Engineer: The target is a Sel1 repeat family protein from Mitsuokella, possibly a single domain of it: MHGSVLAGALLNRGINSYKAGHYEAALHDLFIADKQGHMKAARYIGLCYENGYGVKKDVKKAAEWFHKAASRGDETKNAPKPSPRANA

The starting design is a 70-residue minibinder: SEIERIRREAAEVFRELRRRYRRRGDERSLLLLAELEEVFNEDEDEISLSGILDPIEAILERVVAEDAAA

The two are predicted to dock like this:
């Protein structure tokens, strides 16, 4: 489906696909949303690795993705608002 | 290096999926695959690169299984 795609809209489509059990479509959208800075995407990717949804189950990679999600969450909580950074 | 290995493996998977999607006439999957390949080629982060490789490997496994069941 072609349309105006914002990181938030892509994230929502990815989460909906995940909930529907369409893990290939979910991972496609979630990965791109993660690249665009959506912190929830990394958590869902981690869940996919933890459960073997759309990828082979790999708890070590799941932990890496959960860590990435937590780092993004910690970063936003420690900064009152998102702001550009010279080095992300 | 690990990134070089991931790039080599991904190139093989992209190539094989493209071949199979073309054989099927699956133009939508070809478009989505090309989108992922563009992002993959511009990425230099190991976790992010493996995050694309692993799902496309799983997709190829499914596509192969479908062909074997036909």
């Amino acid at each position: 489906m072609h349309g105006s795609v914002l990181a938030g809209a892509l994230l929502n489509r990815g989460i909906n696909s995940y909930k529907a059990g369409h893990y290939e479509a979910a991972l496609h959208d979630l990965f791109i949303a993660d690249k665009q800075g959506h912190m929830k995407a990394a958590r869902y990717i981690g869940l996919c690795y933890e459960n073997g949804y759309g990828v082979k189950k790999d708890v070590k990679k799941a932990a890496e993705w959960f860590h990435k999600a937590a780092s993004r969450g910690d970063e936003t909580k420690n900064a009152p608002k998102p702001s550009p950074r010279a080095n992300a | 290096s690990e990134i070089e290995r991931i790039r080599r493996e991904a190139a093989e998977v992209f190539r094989e999926l493209r071949r199979r999607y073309r054989r099927r006439g699956d133009e939508r999957s070809l478009l989505l695959l090309a989108e992922l390949e563009e992002v993959f080629n511009e990425d230099e982060d190991e976790i992010s690169l493996s995050g694309i490789l692993d799902p496309i490997e799983a997709i190829l496994e499914r596509v192969v299984a479908e062909d074997a069941a036909a």

How does it sit?

Analyst: Every structure and binding outcome here is computed, and none is measured. The binder's second helix lies against target His28 and Lys35. Its third helix covers target Leu27, Phe31, Val55 and Trp65, with salt bridges from binder Asp54 to target Lys61 and from binder Arg62 to target Glu24.

Engineer: Give me a call on L32K in the binder: keep, cut, or indifferent?

Analyst: Keep; predicted binding improves. On helix 2, lysine rests against target His28 as leucine does, and adds a backbone hydrogen bond to it, which may explain the gain. This variant becomes the incumbent, the best design so far and the base for further substitutions.

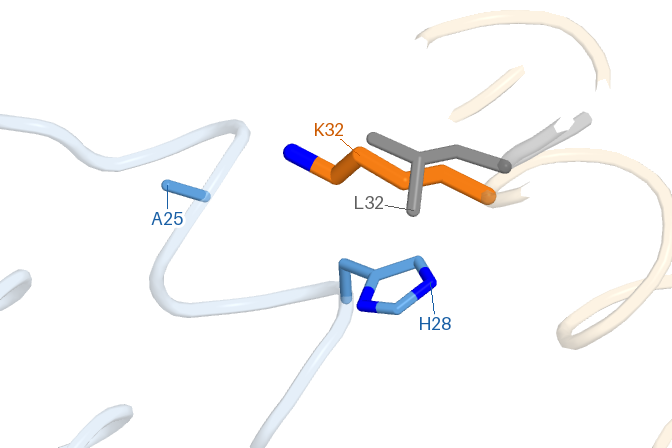
L32K beside target Ala25 and His28, with the old side chain gray, the new one orange and target residues blue. Dashes in these pictures mark polar contacts in a single prediction; a bond that most other predictions lack is treated as absent in the text.

Engineer: How does I52V alter the way the binder recognises the target?

Analyst: Predicted recognition improves, so Val52 joins the incumbent. Isoleucine at this helix 3 position sits against target Phe31, while the shorter valine only grazes it. The contacts don't explain the improvement.

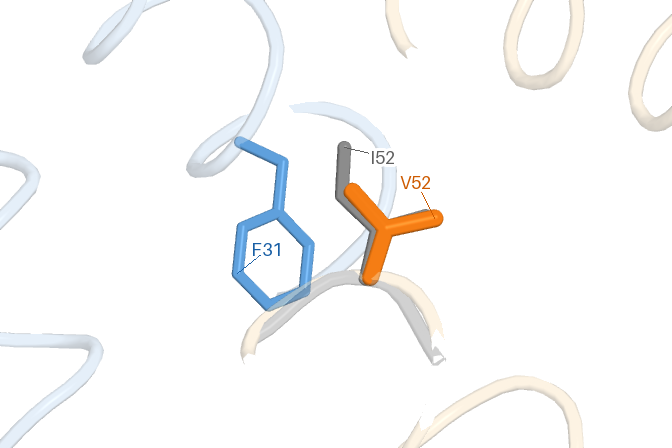
I52V beside target Phe31.

Engineer: What does S48P do to binding?

Analyst: It greatly weakens predicted binding. Ser48, on binder helix 3, hydrogen-bonds to target Lys68, whereas the proline variant cannot be placed reliably. Proline lacks both the hydroxyl and a backbone NH, so it may cost that bond and disturb the helix.

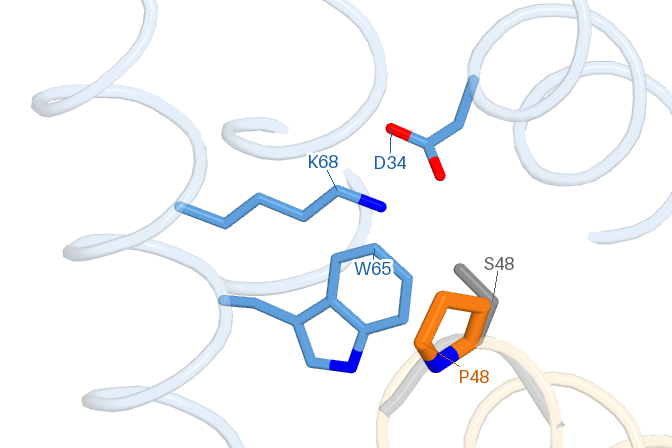
S48P with target Asp34, Trp65 and Lys68.

Engineer: What would you expect K32D and P55L together to do to binding strength?

Analyst: Probably strengthen it greatly, according to the prediction, and both enter the incumbent. Binder Asp32 keeps lysine's contacts with target His28. On helix 3, Leu55 retains proline's packing against target Leu27 and Phe31, and trades target Val55 for Glu24. Binder Ser50 also gains a hydrogen bond to target Lys61. Leucine plausibly suits the helix and this hydrophobic patch better, but this variant cannot apportion the credit.

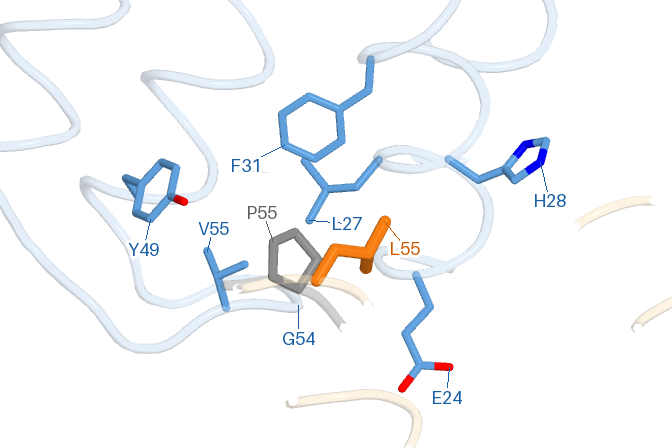
P55L among target Glu24, Leu27, Phe31 and Val55.

Engineer: State whether L36Y is favourable or unfavourable for binding.

Analyst: Strongly unfavourable, as modelled. Leu36 on binder helix 2 touches target His28, and tyrosine reaches target Ile32 too. However, binder Asp32 loses its hold on His28, and binder Ser48 its bond to target Lys68. The bulky ring may push the partners out of alignment.

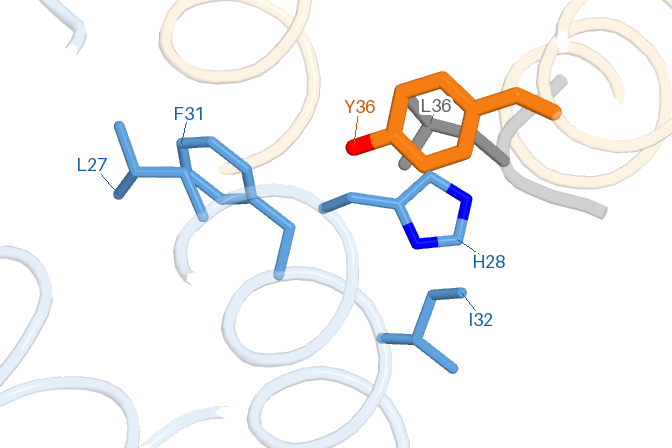
L36Y with target Leu27, His28, Phe31 and Ile32.

Engineer: Does R62E leave the target bound more firmly than the incumbent does?

Analyst: No, far less firmly, by prediction. Arg62 on binder helix 3 lies against target Glu24 and forms a salt bridge with it. With glutamate, no dependable binding arrangement emerges, probably because attraction turns into repulsion.

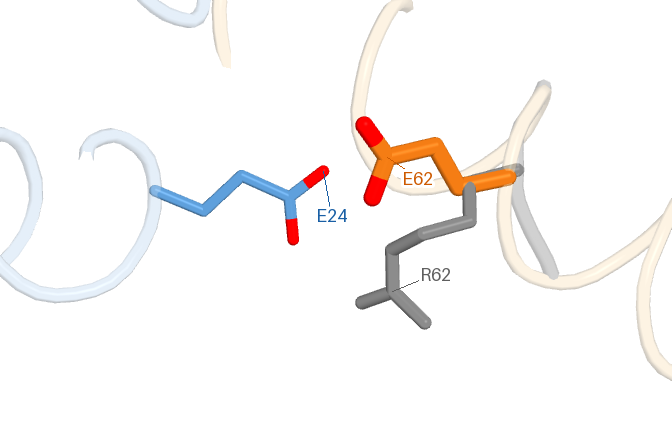
R62E near target Glu24, with the variant laid onto the earlier design's pose.

Engineer: Your call on I59V: keep, cut, or indifferent?

Analyst: Indifferent; predicted binding is about flat, so Ile59 stays. Either side chain on helix 3 touches target Glu24. Binder Asp32 loses its packing against target His28, at no evident cost.

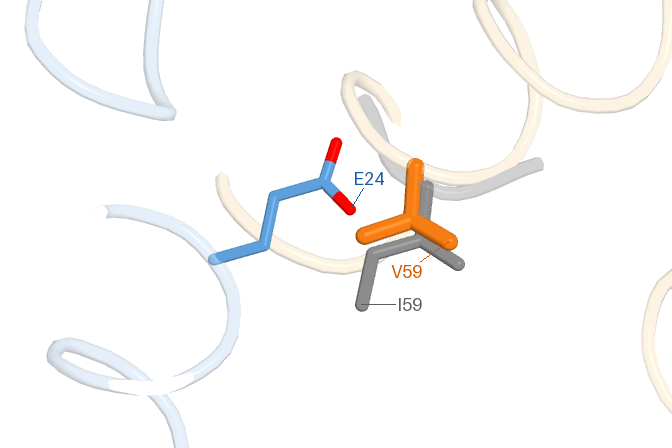
I59V beside target Glu24.

Engineer: How does I59T alter recognition?

Analyst: Modelled recognition is essentially unchanged. Threonine preserves isoleucine's contact with target Glu24. It is similarly branched but more polar, suggesting that this position need not be strictly hydrophobic.

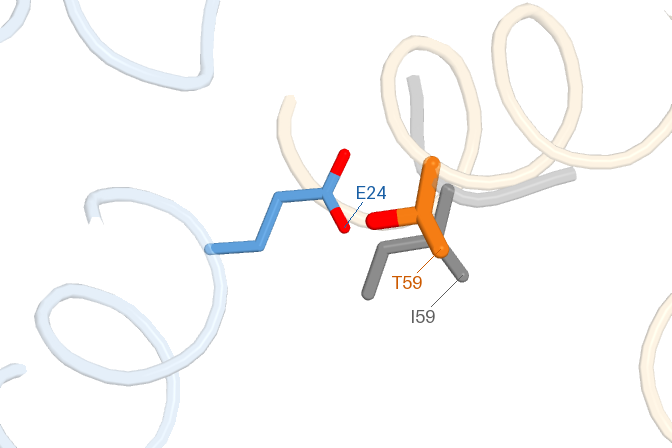
I59T beside target Glu24.

Engineer: What does E42M do to binding?

Analyst: Nothing notable; computed binding holds steady. Both glutamate and methionine on helix 2 merely brush target Lys35, so the negative charge seems to contribute little.

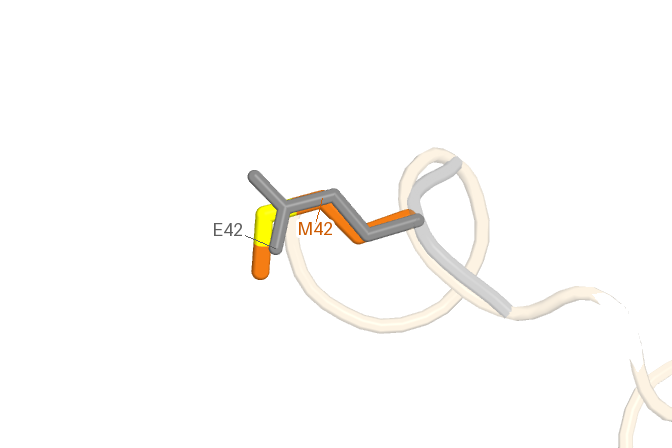
E42M, with no target residue close enough to be drawn.

Engineer: What would you expect from L36V, if anything?

Analyst: Probably nothing; predicted strength is about the same. Valine maintains leucine's contact with target His28. Considering the tyrosine result, this site seems to tolerate a smaller aliphatic side chain better than a large ring.

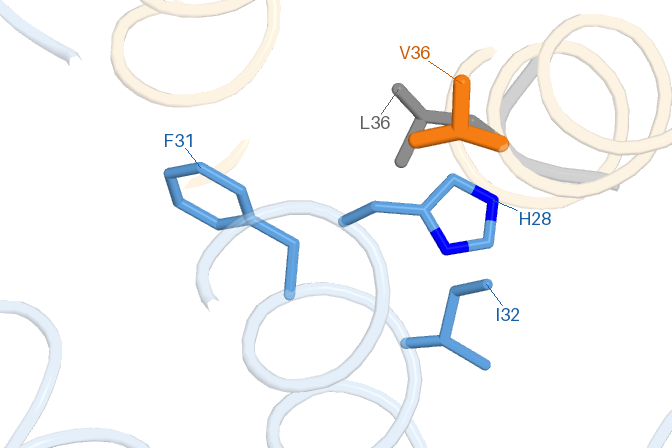
L36V with target His28, Phe31 and Ile32.

Engineer: Is L55P favourable or unfavourable?

Analyst: Strongly unfavourable in the prediction. Binder Leu55 nestles against target Glu24, Leu27 and Phe31, and restoring proline leaves the binder's placement uncertain. Because binder Asp32 remains, this isolates position 55 and points to leucine as the source of the earlier joint gain.

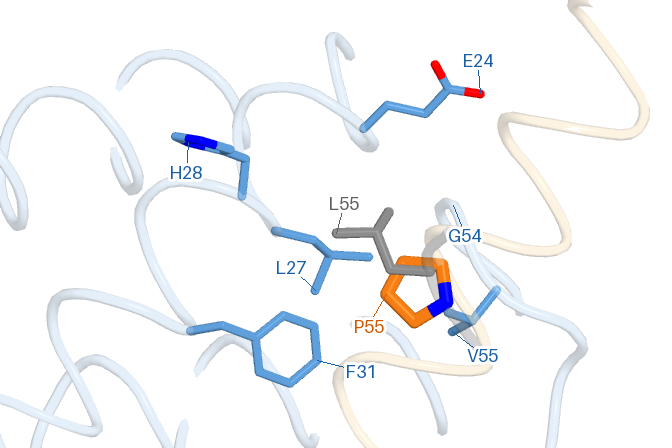
L55P near target Glu24, Leu27 and Phe31, with the variant superimposed on the earlier design's pose.

Engineer: I'm curious whether R62H holds the target more firmly than the incumbent does.

Analyst: No, much less firmly, as computed. Histidine hydrogen-bonds to target Glu24 but loses arginine's salt bridge and packing. Being shorter and mostly neutral, it apparently cannot replace a long, positive side chain.

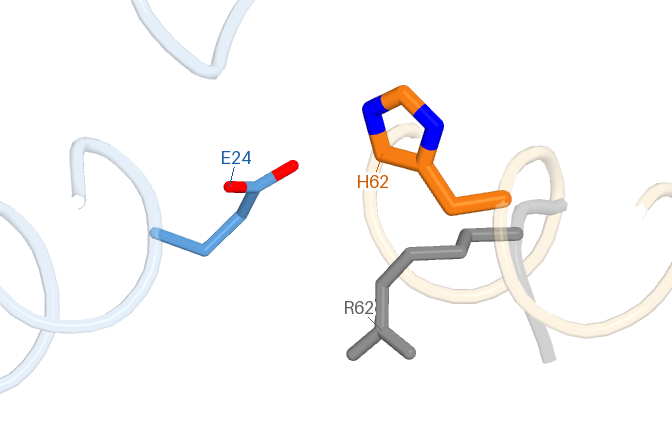
R62H beside target Glu24.

Engineer: Keep, cut, or indifferent on V39W?

Analyst: Indifferent; expected binding is level, and Val39 stays. On helix 2, tryptophan keeps valine's contacts with target Ile32 and Lys35 and extends to Gln36. Binder Glu35 gains packing and a hydrogen bond with target His28, while binder Asp32 stops packing there. The added contacts bring no clear benefit.

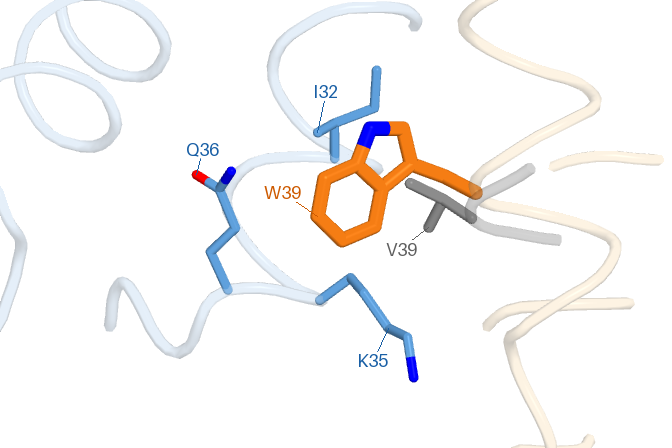
V39W with target Ile32, Lys35 and Gln36.

Engineer: How does D32E change recognition of the target?

Analyst: Predicted recognition hardly changes. Both acids lie against target His28 and make a backbone hydrogen bond to it. Lysine does so too, so these contacts seem to require no particular charge.

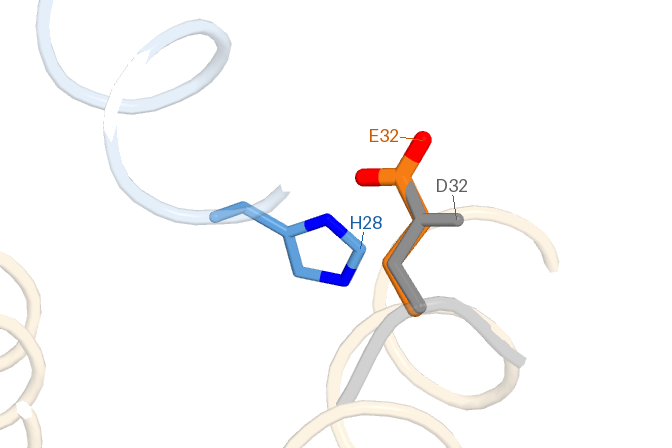
D32E beside target His28.

Engineer: What do E42N and L55K together do to binding?

Analyst: They sharply weaken modelled binding, leaving no trustworthy bound structure. In the incumbent, Glu42 only skims target Lys35, whereas Leu55 engages target Glu24, Leu27 and Phe31. Placing a charge on that largely hydrophobic patch is the likelier cause, although neither substitution is isolated.

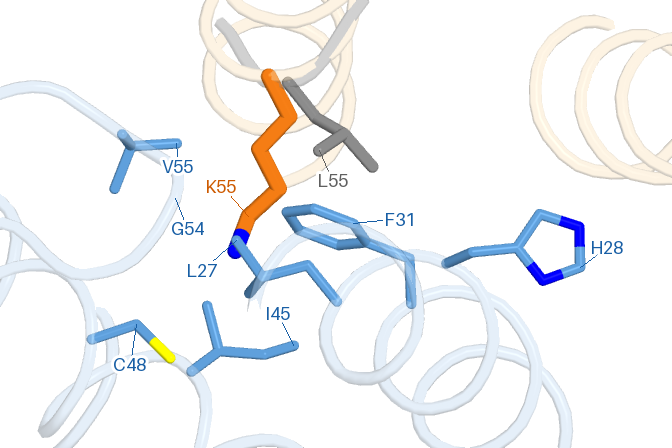
L55K near target Leu27, His28 and Phe31, with the variant overlaid on the earlier design's pose.

Engineer: What would you expect I59D to do to binding strength?

Analyst: Probably weaken it greatly, going by the prediction. Where isoleucine touches target Glu24, aspartate brings a like charge close. Since valine and threonine are tolerated, repulsion is a better explanation than size alone.

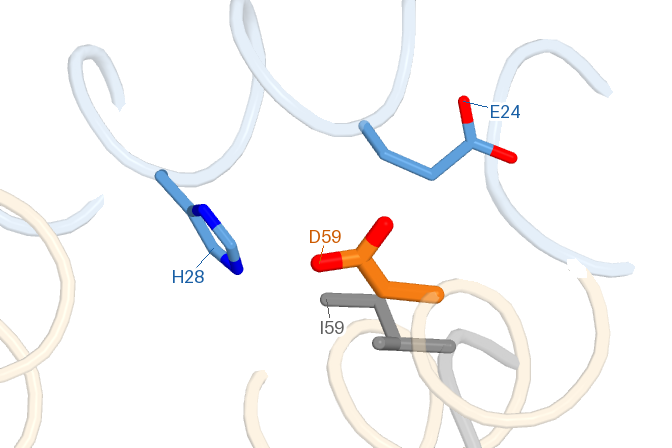
I59D with target Glu24 and His28.

Engineer: State whether D54I is favourable or unfavourable.

Analyst: Very unfavourable for predicted binding. Asp54 on binder helix 3 touches and hydrogen-bonds to target Tyr49, and pairs with target Lys61. Isoleucine packs against both and against target Val55, while binder Gly51 gains a backbone hydrogen bond to Tyr49. These apparently cannot make up for the carboxylate's polar interactions.

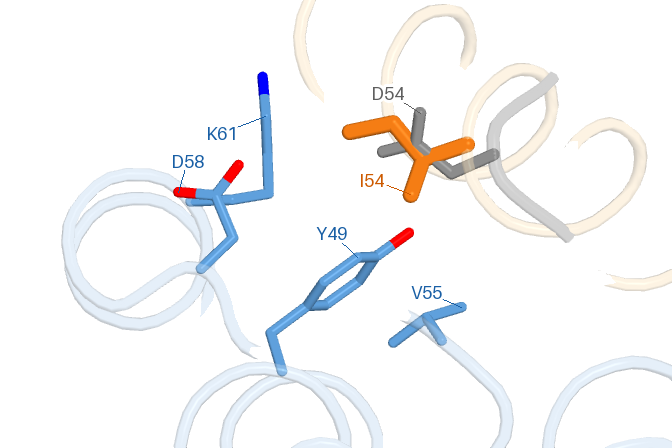
D54I among target Tyr49, Val55, Asp58 and Lys61.

Engineer: Do S48G and L55R together leave the target more firmly bound?

Analyst: No, far less firmly, as modelled. Glycine loses serine's hydrogen bond to target Lys68 and scarcely reaches it or Trp65. Arginine still meets target Leu27 and Phe31, adds His28, and hydrogen-bonds to the Glu24 backbone.

Elsewhere, binder Glu35 and Asp54 gain contacts, but target His28 loses its bond with binder Asp32 and its packing with Leu36, and binder Ile59 leaves target Glu24. Either substitution could be responsible.

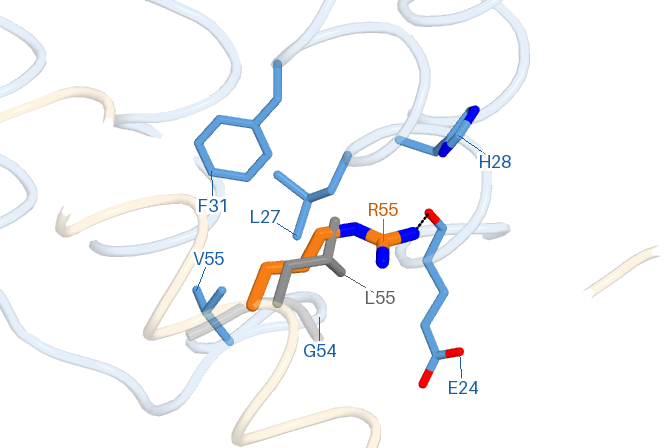
L55R among target Glu24, Leu27, His28 and Phe31.

Engineer: Give me a call on D45N: keep, cut, or indifferent?

Analyst: Indifferent; computed binding is about flat, so Asp45 stays. This binder loop residue forms a salt bridge with target Lys68, which asparagine hardly touches. That bridge appears dispensable.

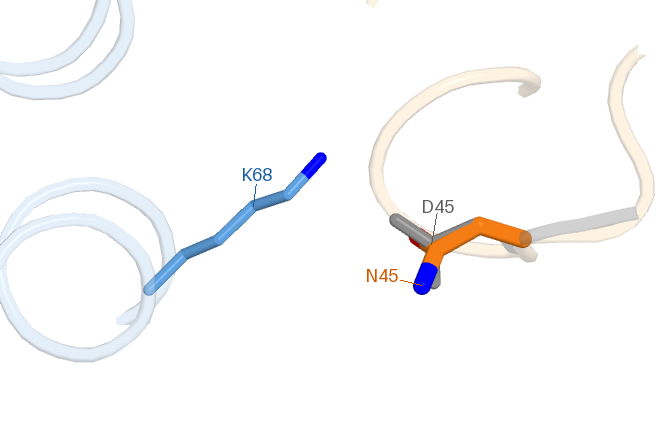
D45N beside target Lys68.

Engineer: Which design comes out best?

Analyst: The incumbent carrying L32D, I52V and P55L, predicted to bind far better than the start: SEIERIRREAAEVFRELRRRYRRRGDERSLLDLAELEEVFNEDEDEISLSGVLDLIEAILERVVAEDAAA

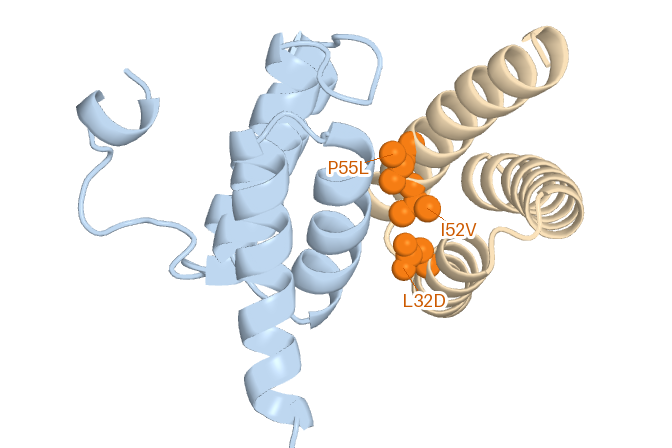
The final complex, with the target pale blue, the binder pale orange and the side chains changed by L32D, I52V and P55L as orange spheres.

Engineer: What does this target want from a binder?

Analyst: The predictions favour an interface carried mainly by binder helix 3. That means leucine at 55 against target Leu27 and Phe31, a long, positive arginine at 62 for target Glu24, and aspartate at 54 for target Tyr49 and Lys61. They also favour serine at 48 for target Lys68, and valine over isoleucine at 52, which rests against target Phe31 in the final design.

On helix 2, they favour a modest aliphatic residue at 36 and accept either acid at 32, both facing target His28. Binder position 59 accepts uncharged, branched side chains, while 39, 42 and 45 tolerate the single substitutions tried.

They argue against proline at 48 or 55, acids at 59 or 62, histidine at 62, tyrosine at 36 and isoleucine at 54. Positive charge at 55 also looks risky, though that evidence comes only from paired substitutions.